Student: The target is a bacterial Nif11 domain-containing protein, with this sequence: MTVANAQTFIKRGLIDSELRARLNRASDSGEIQKILEEENMGFTPGEFDEAFHHALTDCQTTDAANQTKEFKGWWDLLFQTF

The starting nanobody, numbered sequentially along its chain, is: QVQLQESGGGLVQPGGSLRLSCAASGLISDDNMMSWYRQAPGKERELVATTLSGSGRVQYADSVKGRFTISRDNAKNTVSLQMNSLKPEDTAVYYCNLLDFRDYGFSSYWGQGTQVTVSS

Predicted complex (target, then binder):
Amino acid sequence: MTVANAQTFIKRGLIDSELRARLNRASDSGEIQKILEEENMGFTPGEFDEAFHHALTDCQTTDAANQTKEFKGWWDLLFQTF
Amino acid sequence: QVQLQESGGGLVQPGGSLRLSCAASGLISDDNMMSWYRQAPGKERELVATTLSGSGRVQYADSVKGRFTISRDNAKNTVSLQMNSLKPEDTAVYYCNLLDFRDYGFSSYWGQGTQVTVSS
Repeated sequence: MTVANAQTFIKRGLIDSELRARLNRASDSGEIQKILEEENMGFTPGEFDEAFHHALTDCQTTDAANQTKEFKGWWDLLFQTF
Repeated sequence: QVQLQESGGGLVQPGGSLRLSCAASGLISDDNMMSWYRQAPGKERELVATTLSGSGRVQYADSVKGRFTISRDNAKNTVSLQMNSLKPEDTAVYYCNLLDFRDYGFSSYWGQGTQVTVSS
């Protein structure tokens, strides 16, 4: 459980559509956690929020910032559907 | 280019029902998330209901649970919101959102909105 794991998740999640699909198909938060742990990307909600702010600050284009914001939006909605 | 068109809004009495539809046209991946949001005058836009294409799981805002039902017709690329037992506080512009998964990132699309007014 680290901020670095959450940073890795954001970077990989933006380029890995199959990872996003696996997470989108999860039936509960336990399944989400299992998928992330299998991928060595375990983190807490606070670690995700910190990683998101780092990722947003690192963006060099409006398109990159918008994608980072859409990723957070998707993650927040997915987390809330449990 | 995906376009979303909402329909089904209108004026209804308290306790009445409306069914909103959102038709999506264009290329849409198999993995996406379709949601309904609403915005009342002077308020922030808020989530009403969401459905995931993969699991088919749905989620509702607490304020609409038991009264609203989100459903999806994959053959028509249409999401619907059945709204029963409507209350004056449900008055808002209702927006359809599609979050479509791409090879890199997402594409997010919004409709123009449909007005729902619940009034005596």

Tutor: Every structure here is computed rather than measured, and so is every gain, loss or lack of change.

Student: What does Thr50Gly + Arg102Leu do to the nanobody?

Tutor: It is predicted to bind better, and becomes the running best. In CDR2, Thr50 has no steady contact, while glycine just grazes target Leu77. In CDR3, leucine keeps arginine's backbone hydrogen bond to target Arg20. Binder Ser108 gains a hydrogen bond to target Glu70, though binder Asp31 loses its salt bridge to target Arg25. Removing a positive charge near Arg20 may help, but neither substitution can be credited alone.

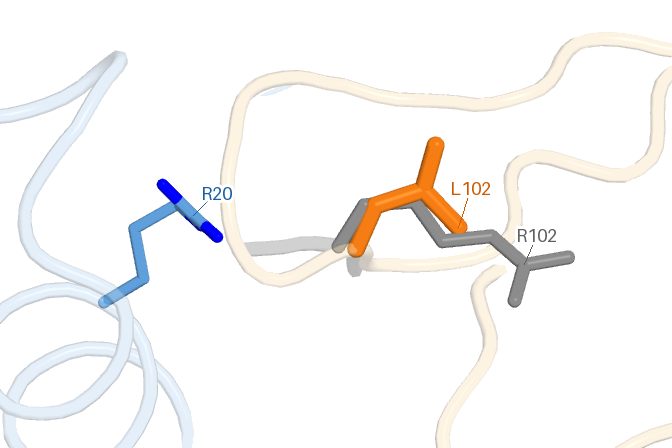
Arg102Leu beside target Arg20, with the old side chain gray, the new one orange and target residues blue. Dashes in these pictures mark polar contacts in a single prediction; the text counts only contacts that most of the models share.

Student: How about Tyr104Trp + Gly105Pro, in CDR3?

Tutor: The modelled interface deteriorates sharply. Tryptophan adds target Leu14 to tyrosine's contact with Ile15. Proline rests against target Gln67, but glycine's backbone hydrogen bond to target Leu14 disappears, as do backbone bonds from binder Leu102 and Phe106. Proline has no amide hydrogen and restricts the backbone, so it may distort the loop, although the tryptophan could share the blame.

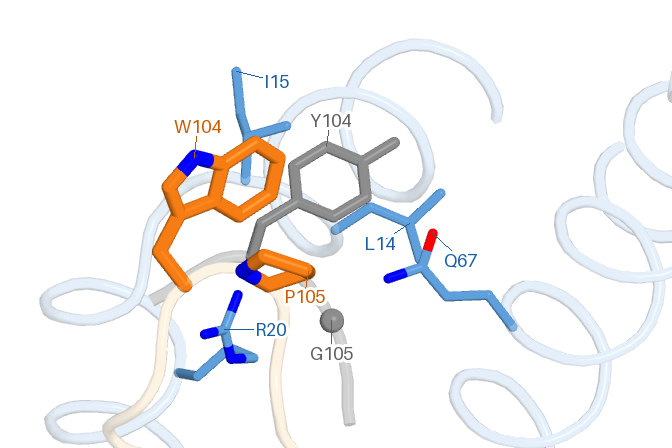
Tyr104Trp + Gly105Pro with target Leu14, Ile15, Arg20 and Gln67.

Student: What happens with Asp103Ser in the same loop?

Tutor: This mutant ranks worse. Aspartate only brushes target Ile15, Ser17 and Arg20, and serine does much the same, also grazing Leu14. Those contacts hardly explain the drop. Possibly the negative charge is useful near Arg20 even without a salt bridge.

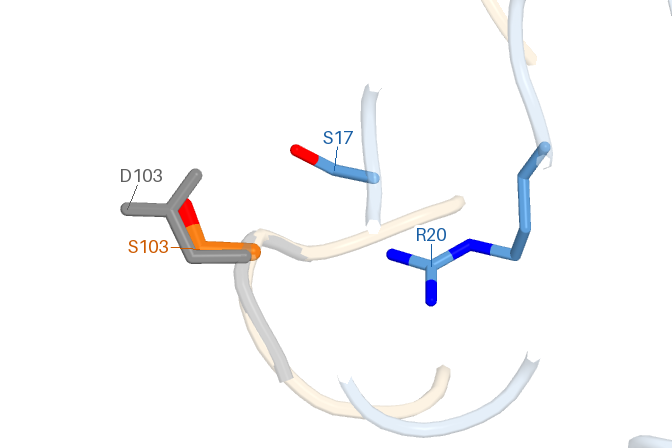
Asp103Ser near target Ser17 and Arg20.

Student: And Arg57Val, in CDR2?

Tutor: Predicted affinity decreases. Arginine lies against target Leu78 and Phe82 and hydrogen-bonds to the backbone of Ala26 and Leu78. Valine touches target Thr81 and Phe82, but loses Leu78 and has no side-chain hydrogen-bond donor. A short, branched residue may lack the reach needed here.

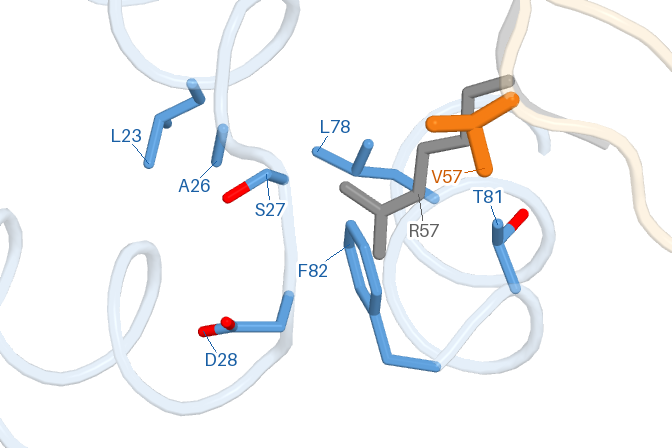
Arg57Val among target residues including Ala26, Leu78, Thr81 and Phe82.

Student: What does Gly50Phe change?

Tutor: The predicted binding is about the same, so glycine stays. The ring settles against target Leu77 and Thr81, where glycine offers almost nothing, and binder Leu99 gains target Trp74. However, binder Met33 loses Trp74, and binder Gln59 loses Leu77. The added bulk seems to trade one set of contacts for another.

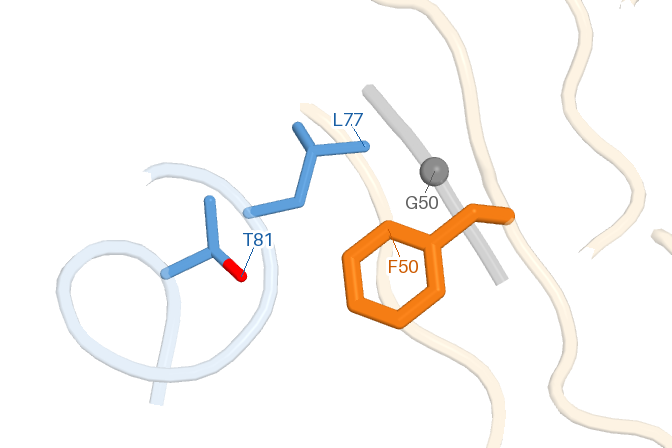
Gly50Phe with target Leu77 and Thr81.

Student: What about Phe106Trp, in CDR3?

Tutor: The modelled interface improves, making this the running best. Phenylalanine sits among target Leu14, Arg20, Glu70, Phe71 and Trp74, with a backbone hydrogen bond to Gln67. Tryptophan gives up that bond and Trp74, but keeps the rest, presses against Gln67 and hydrogen-bonds to Glu70. Its larger ring system probably fills this site between helices more fully, and its ring NH can serve as a donor.

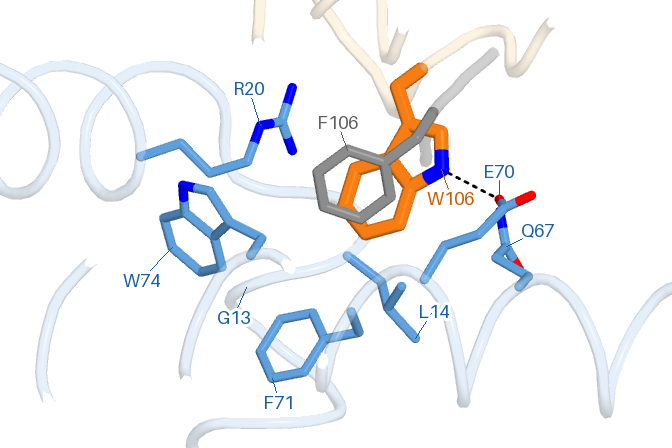
Phe106Trp among target residues including Leu14, Arg20, Gln67, Glu70, Phe71 and Trp74.

Student: How does Trp106Ile compare?

Tutor: It is predicted to bind far worse. Of tryptophan's partners on the target, isoleucine retains only Arg20, losing Leu14, Gln67, Phe71 and Glu70, hydrogen bond included. Being hydrophobic is apparently not enough: a compact side chain cannot span the site as a broad ring does.

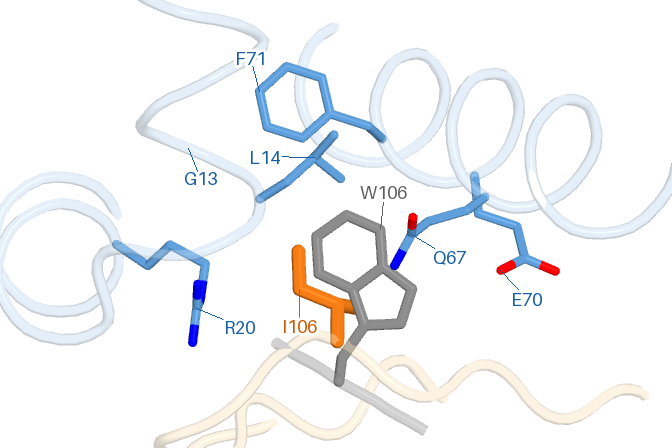
Trp106Ile with target Leu14, Arg20, Gln67, Glu70 and Phe71.

Student: What is the effect of Tyr104Phe?

Tutor: The ranking is essentially unchanged, and tyrosine stays. In the running best, tyrosine makes only glancing contact with target Ile15, and phenylalanine is similarly faint against target Arg20. The hydroxyl appears to contribute little at this edge of the interface.

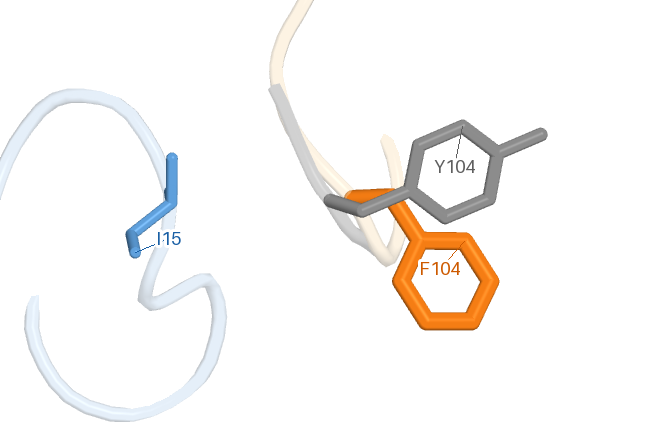
Tyr104Phe near target Ile15.

Student: And Arg57Met?

Tutor: Predicted affinity holds about level, so arginine remains. Methionine preserves the packing against target Leu78 without arginine's hydrogen bond to that residue's backbone. Taken with the valine result, this suggests that a long, flexible side chain matters more here than a positive charge.

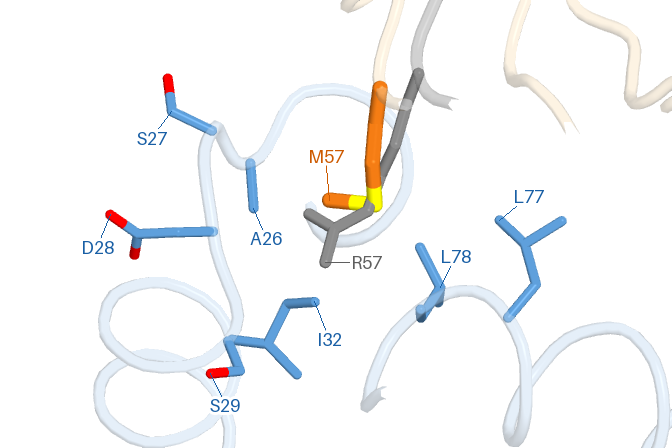
Arg57Met among target residues including Ala26, Ser27, Asp28, Leu77 and Leu78.

Student: What comes of Leu102Ile?

Tutor: It is computed to be strongly unfavorable. Leucine's backbone hydrogen bond to target Arg20 gives way to isoleucine contacts with target Ala21 and Asn24, and the nanobody shifts its pose. Binder Glu44 gains a salt bridge to target Lys69, but binder Leu47 loses target Gly73 and Phe82, and binder Leu52 loses Asn24. Isoleucine branches right beside the backbone, which may disfavor the shape CDR3 needs.

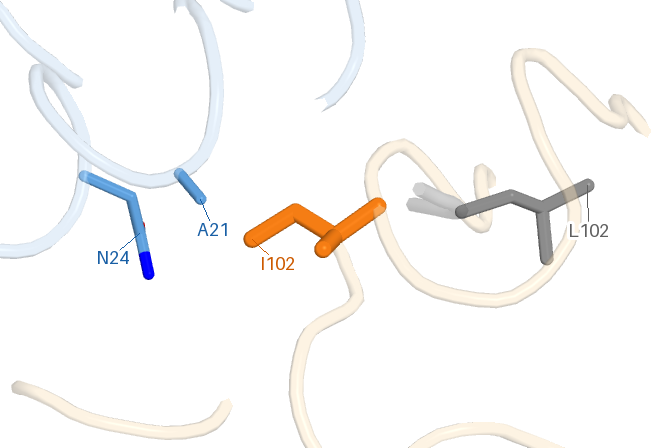
Leu102Ile with target Ala21 and Asn24, the old binder laid onto the new pose.

Student: How does Trp106Leu fare?

Tutor: It ranks far worse. Leucine reaches target Arg20 and Phe71, but loses Leu14, Gln67 and the packing and hydrogen bond with Glu70. Both aliphatic replacements fall well short of tryptophan, which points to a need for a large aromatic surface.

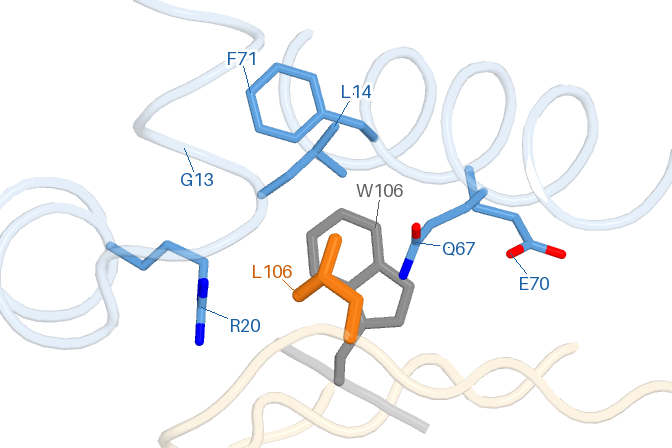
Trp106Leu with target Leu14, Arg20, Gln67, Glu70 and Phe71.

Student: What about Leu99Glu, near the start of CDR3?

Tutor: Predicted affinity decreases steeply. Leucine lies against target Glu70, whereas the glutamate mutant has no reliably modelled pose, so its contacts are unknown. A plausible cause is a negative charge placed next to Glu70 and the largely nonpolar target Trp74.

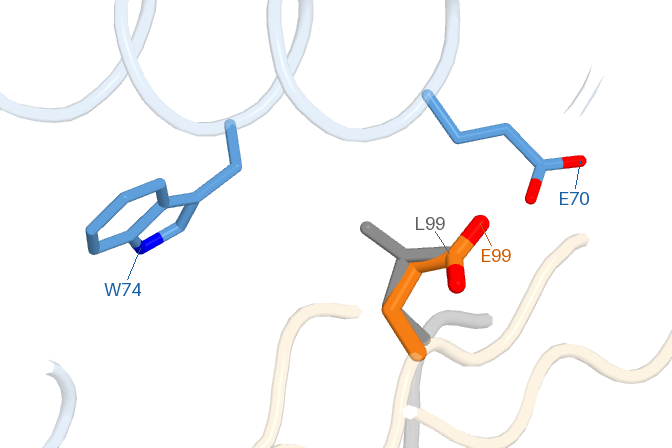
Leu99Glu with target Glu70 and Trp74.

Student: What does Leu52Phe do in CDR2?

Tutor: It is computed to be favorable and is carried into the running best. Phenylalanine keeps leucine's contacts with target Asn24, Leu77 and Leu78 and extends to Trp74, although binder Arg57 stops packing against Leu78. The wider ring probably covers more of this hydrophobic face of the target helix.

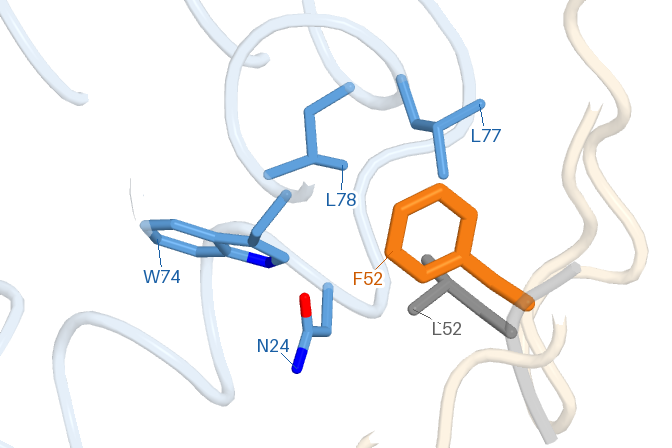
Leu52Phe with target Asn24, Trp74, Leu77 and Leu78.

Student: And Gly54Ile + Leu99Met?

Tutor: Predicted affinity increases, and both substitutions join the running best. In CDR2, glycine has no steady contact, while isoleucine leans on target Arg25, whose long side chain offers some nonpolar surface. At binder position 99, methionine exchanges leucine's contact with target Glu70 for Trp74, a natural partner for a flexible, sulfur-containing chain. Binder Ser108 loses its hydrogen bond to Glu70. Either substitution, or both, could account for the gain.

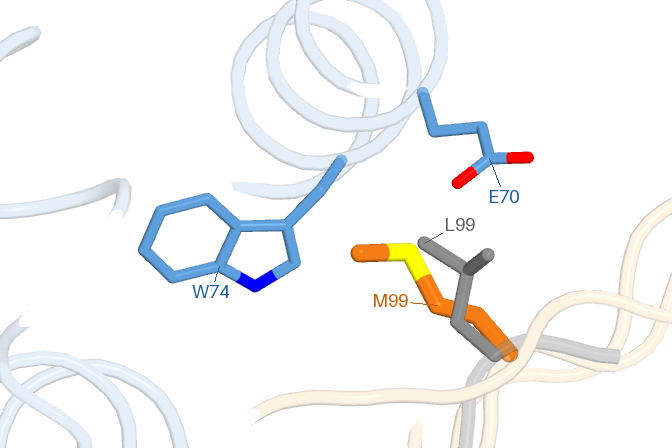
Leu99Met with target Glu70 and Trp74.

Student: How about Phe101His + Leu102Gln, in CDR3?

Tutor: This pair is predicted to bind much worse. Phenylalanine rests on target Asn24 and Trp74. Histidine instead lies against target Ser17, Arg20 and Ala21, hydrogen-bonding to Arg20. The backbone bond from binder position 102 moves from Ser17 to Arg20, and binder Asp103 and Gly105 lose theirs to Ser17. Losing the aromatic contact and rearranging the loop may both matter, but the substitutions' effects cannot be separated.

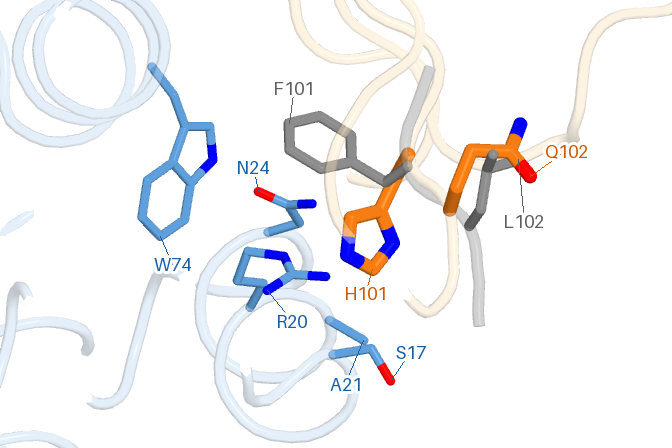
Phe101His + Leu102Gln with target Ser17, Arg20, Ala21, Asn24 and Trp74.

Student: What happens with Ser108Thr, further along that loop?

Tutor: The modelled interface is about as good as before, and serine is kept. Both residues touch target Glu70, and threonine adds a hydrogen bond to it. That brings no clear benefit, perhaps because water competes for the same polar groups.

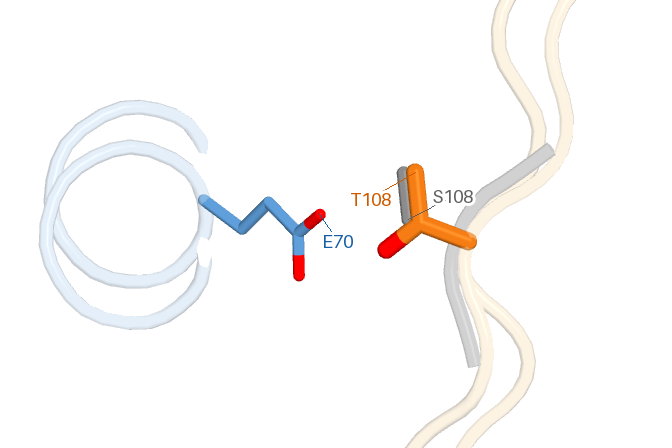
Ser108Thr beside target Glu70.

Student: What is predicted for Phe101Asp?

Tutor: It ranks worse. Aspartate forms a salt bridge with target Arg20 and a hydrogen bond to target Asn24, but gives up phenylalanine's packing on Asn24 and Trp74. Binder Leu102 and Asp103 also lose their backbone bonds to target Ser17. The new polar contacts apparently do not repay the loss of a ring that covers Trp74 and may steady the loop.

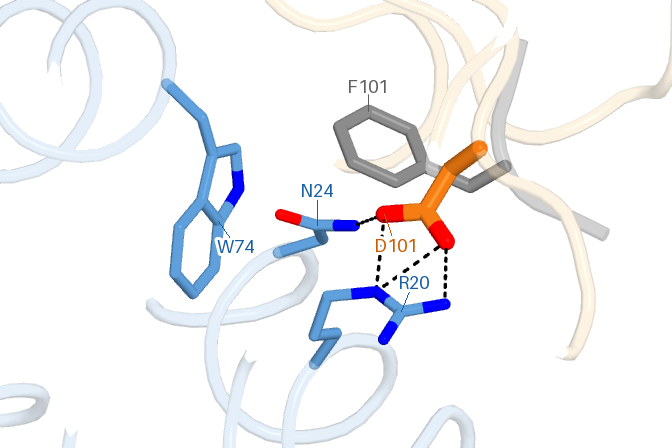
Phe101Asp with target Arg20, Asn24 and Trp74.

Student: And Asp31Gln + Phe101Thr?

Tutor: The modelled interface deteriorates greatly. In CDR1, glutamine keeps aspartate's hydrogen bond to target Asn24 but not its packing there. Threonine hydrogen-bonds to Asn24 and, through its backbone, to target Arg20, but leaves target Trp74, as does binder Phe52. This fits the other replacements of Phe101, though the glutamine may contribute too.

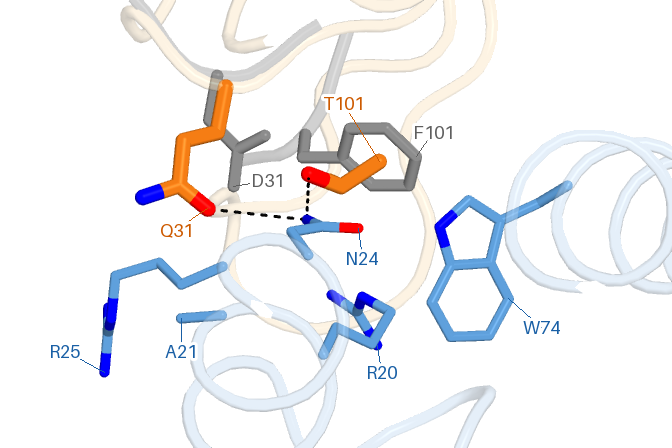
Asp31Gln + Phe101Thr with target Arg20, Ala21, Asn24, Arg25 and Trp74.

Student: Which design is best overall?

Tutor: The one carrying Thr50Gly + Leu52Phe + Gly54Ile + Leu99Met + Arg102Leu + Phe106Trp. It is predicted to bind far better than the starting nanobody, and its interface is modelled with confidence. Its sequence is: QVQLQESGGGLVQPGGSLRLSCAASGLISDDNMMSWYRQAPGKERELVAGTFSISGRVQYADSVKGRFTISRDNAKNTVSLQMNSLKPEDTAVYYCNLMDFLDYGWSSYWGQGTQVTVSS

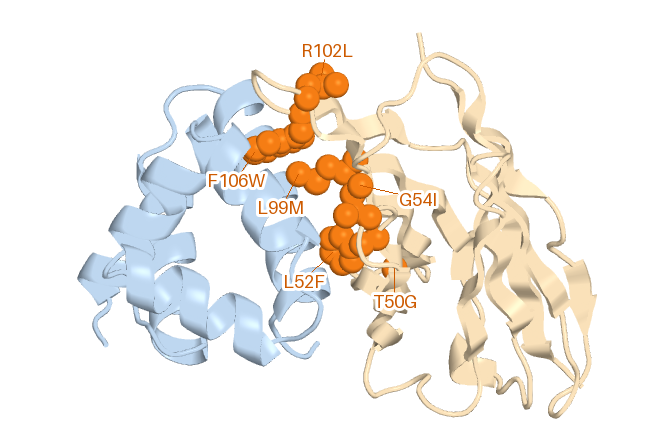
The whole final complex, with the target pale blue, the binder pale orange and side chains that differ from the start as orange spheres.

Student: What does this target want from a binder?

Tutor: The predictions favor a large aromatic at binder position 106, with tryptophan the best of those tried, to fill the site formed by target Leu14, Arg20, Gln67, Glu70 and Phe71. They also favor nonpolar cover over target Trp74, Leu77 and Leu78, supplied by binder Phe52 and Phe101 alongside Met33, Met99 and framework Leu47. Binder position 57 suits a long side chain such as arginine or methionine. Ile54 adds contact with target Arg25, though its benefit is seen only together with Met99.

In CDR3, the predictions favor keeping Leu102, Asp103 and Gly105, whose backbones hydrogen-bond to target Ser17 and, for Gly105, Arg20. There is more freedom elsewhere on the binder: glycine or phenylalanine at 50, tyrosine or phenylalanine at 104, and serine or threonine at 108.

They argue against isoleucine or leucine at binder position 106, glutamate at 99, isoleucine at 102, serine at 103, valine at 57 and polar replacements for Phe101. Proline at 105 is suspect too, though it appears only in a pair. Across these mutants, a new hydrogen bond or salt bridge does not make up for lost aromatic packing.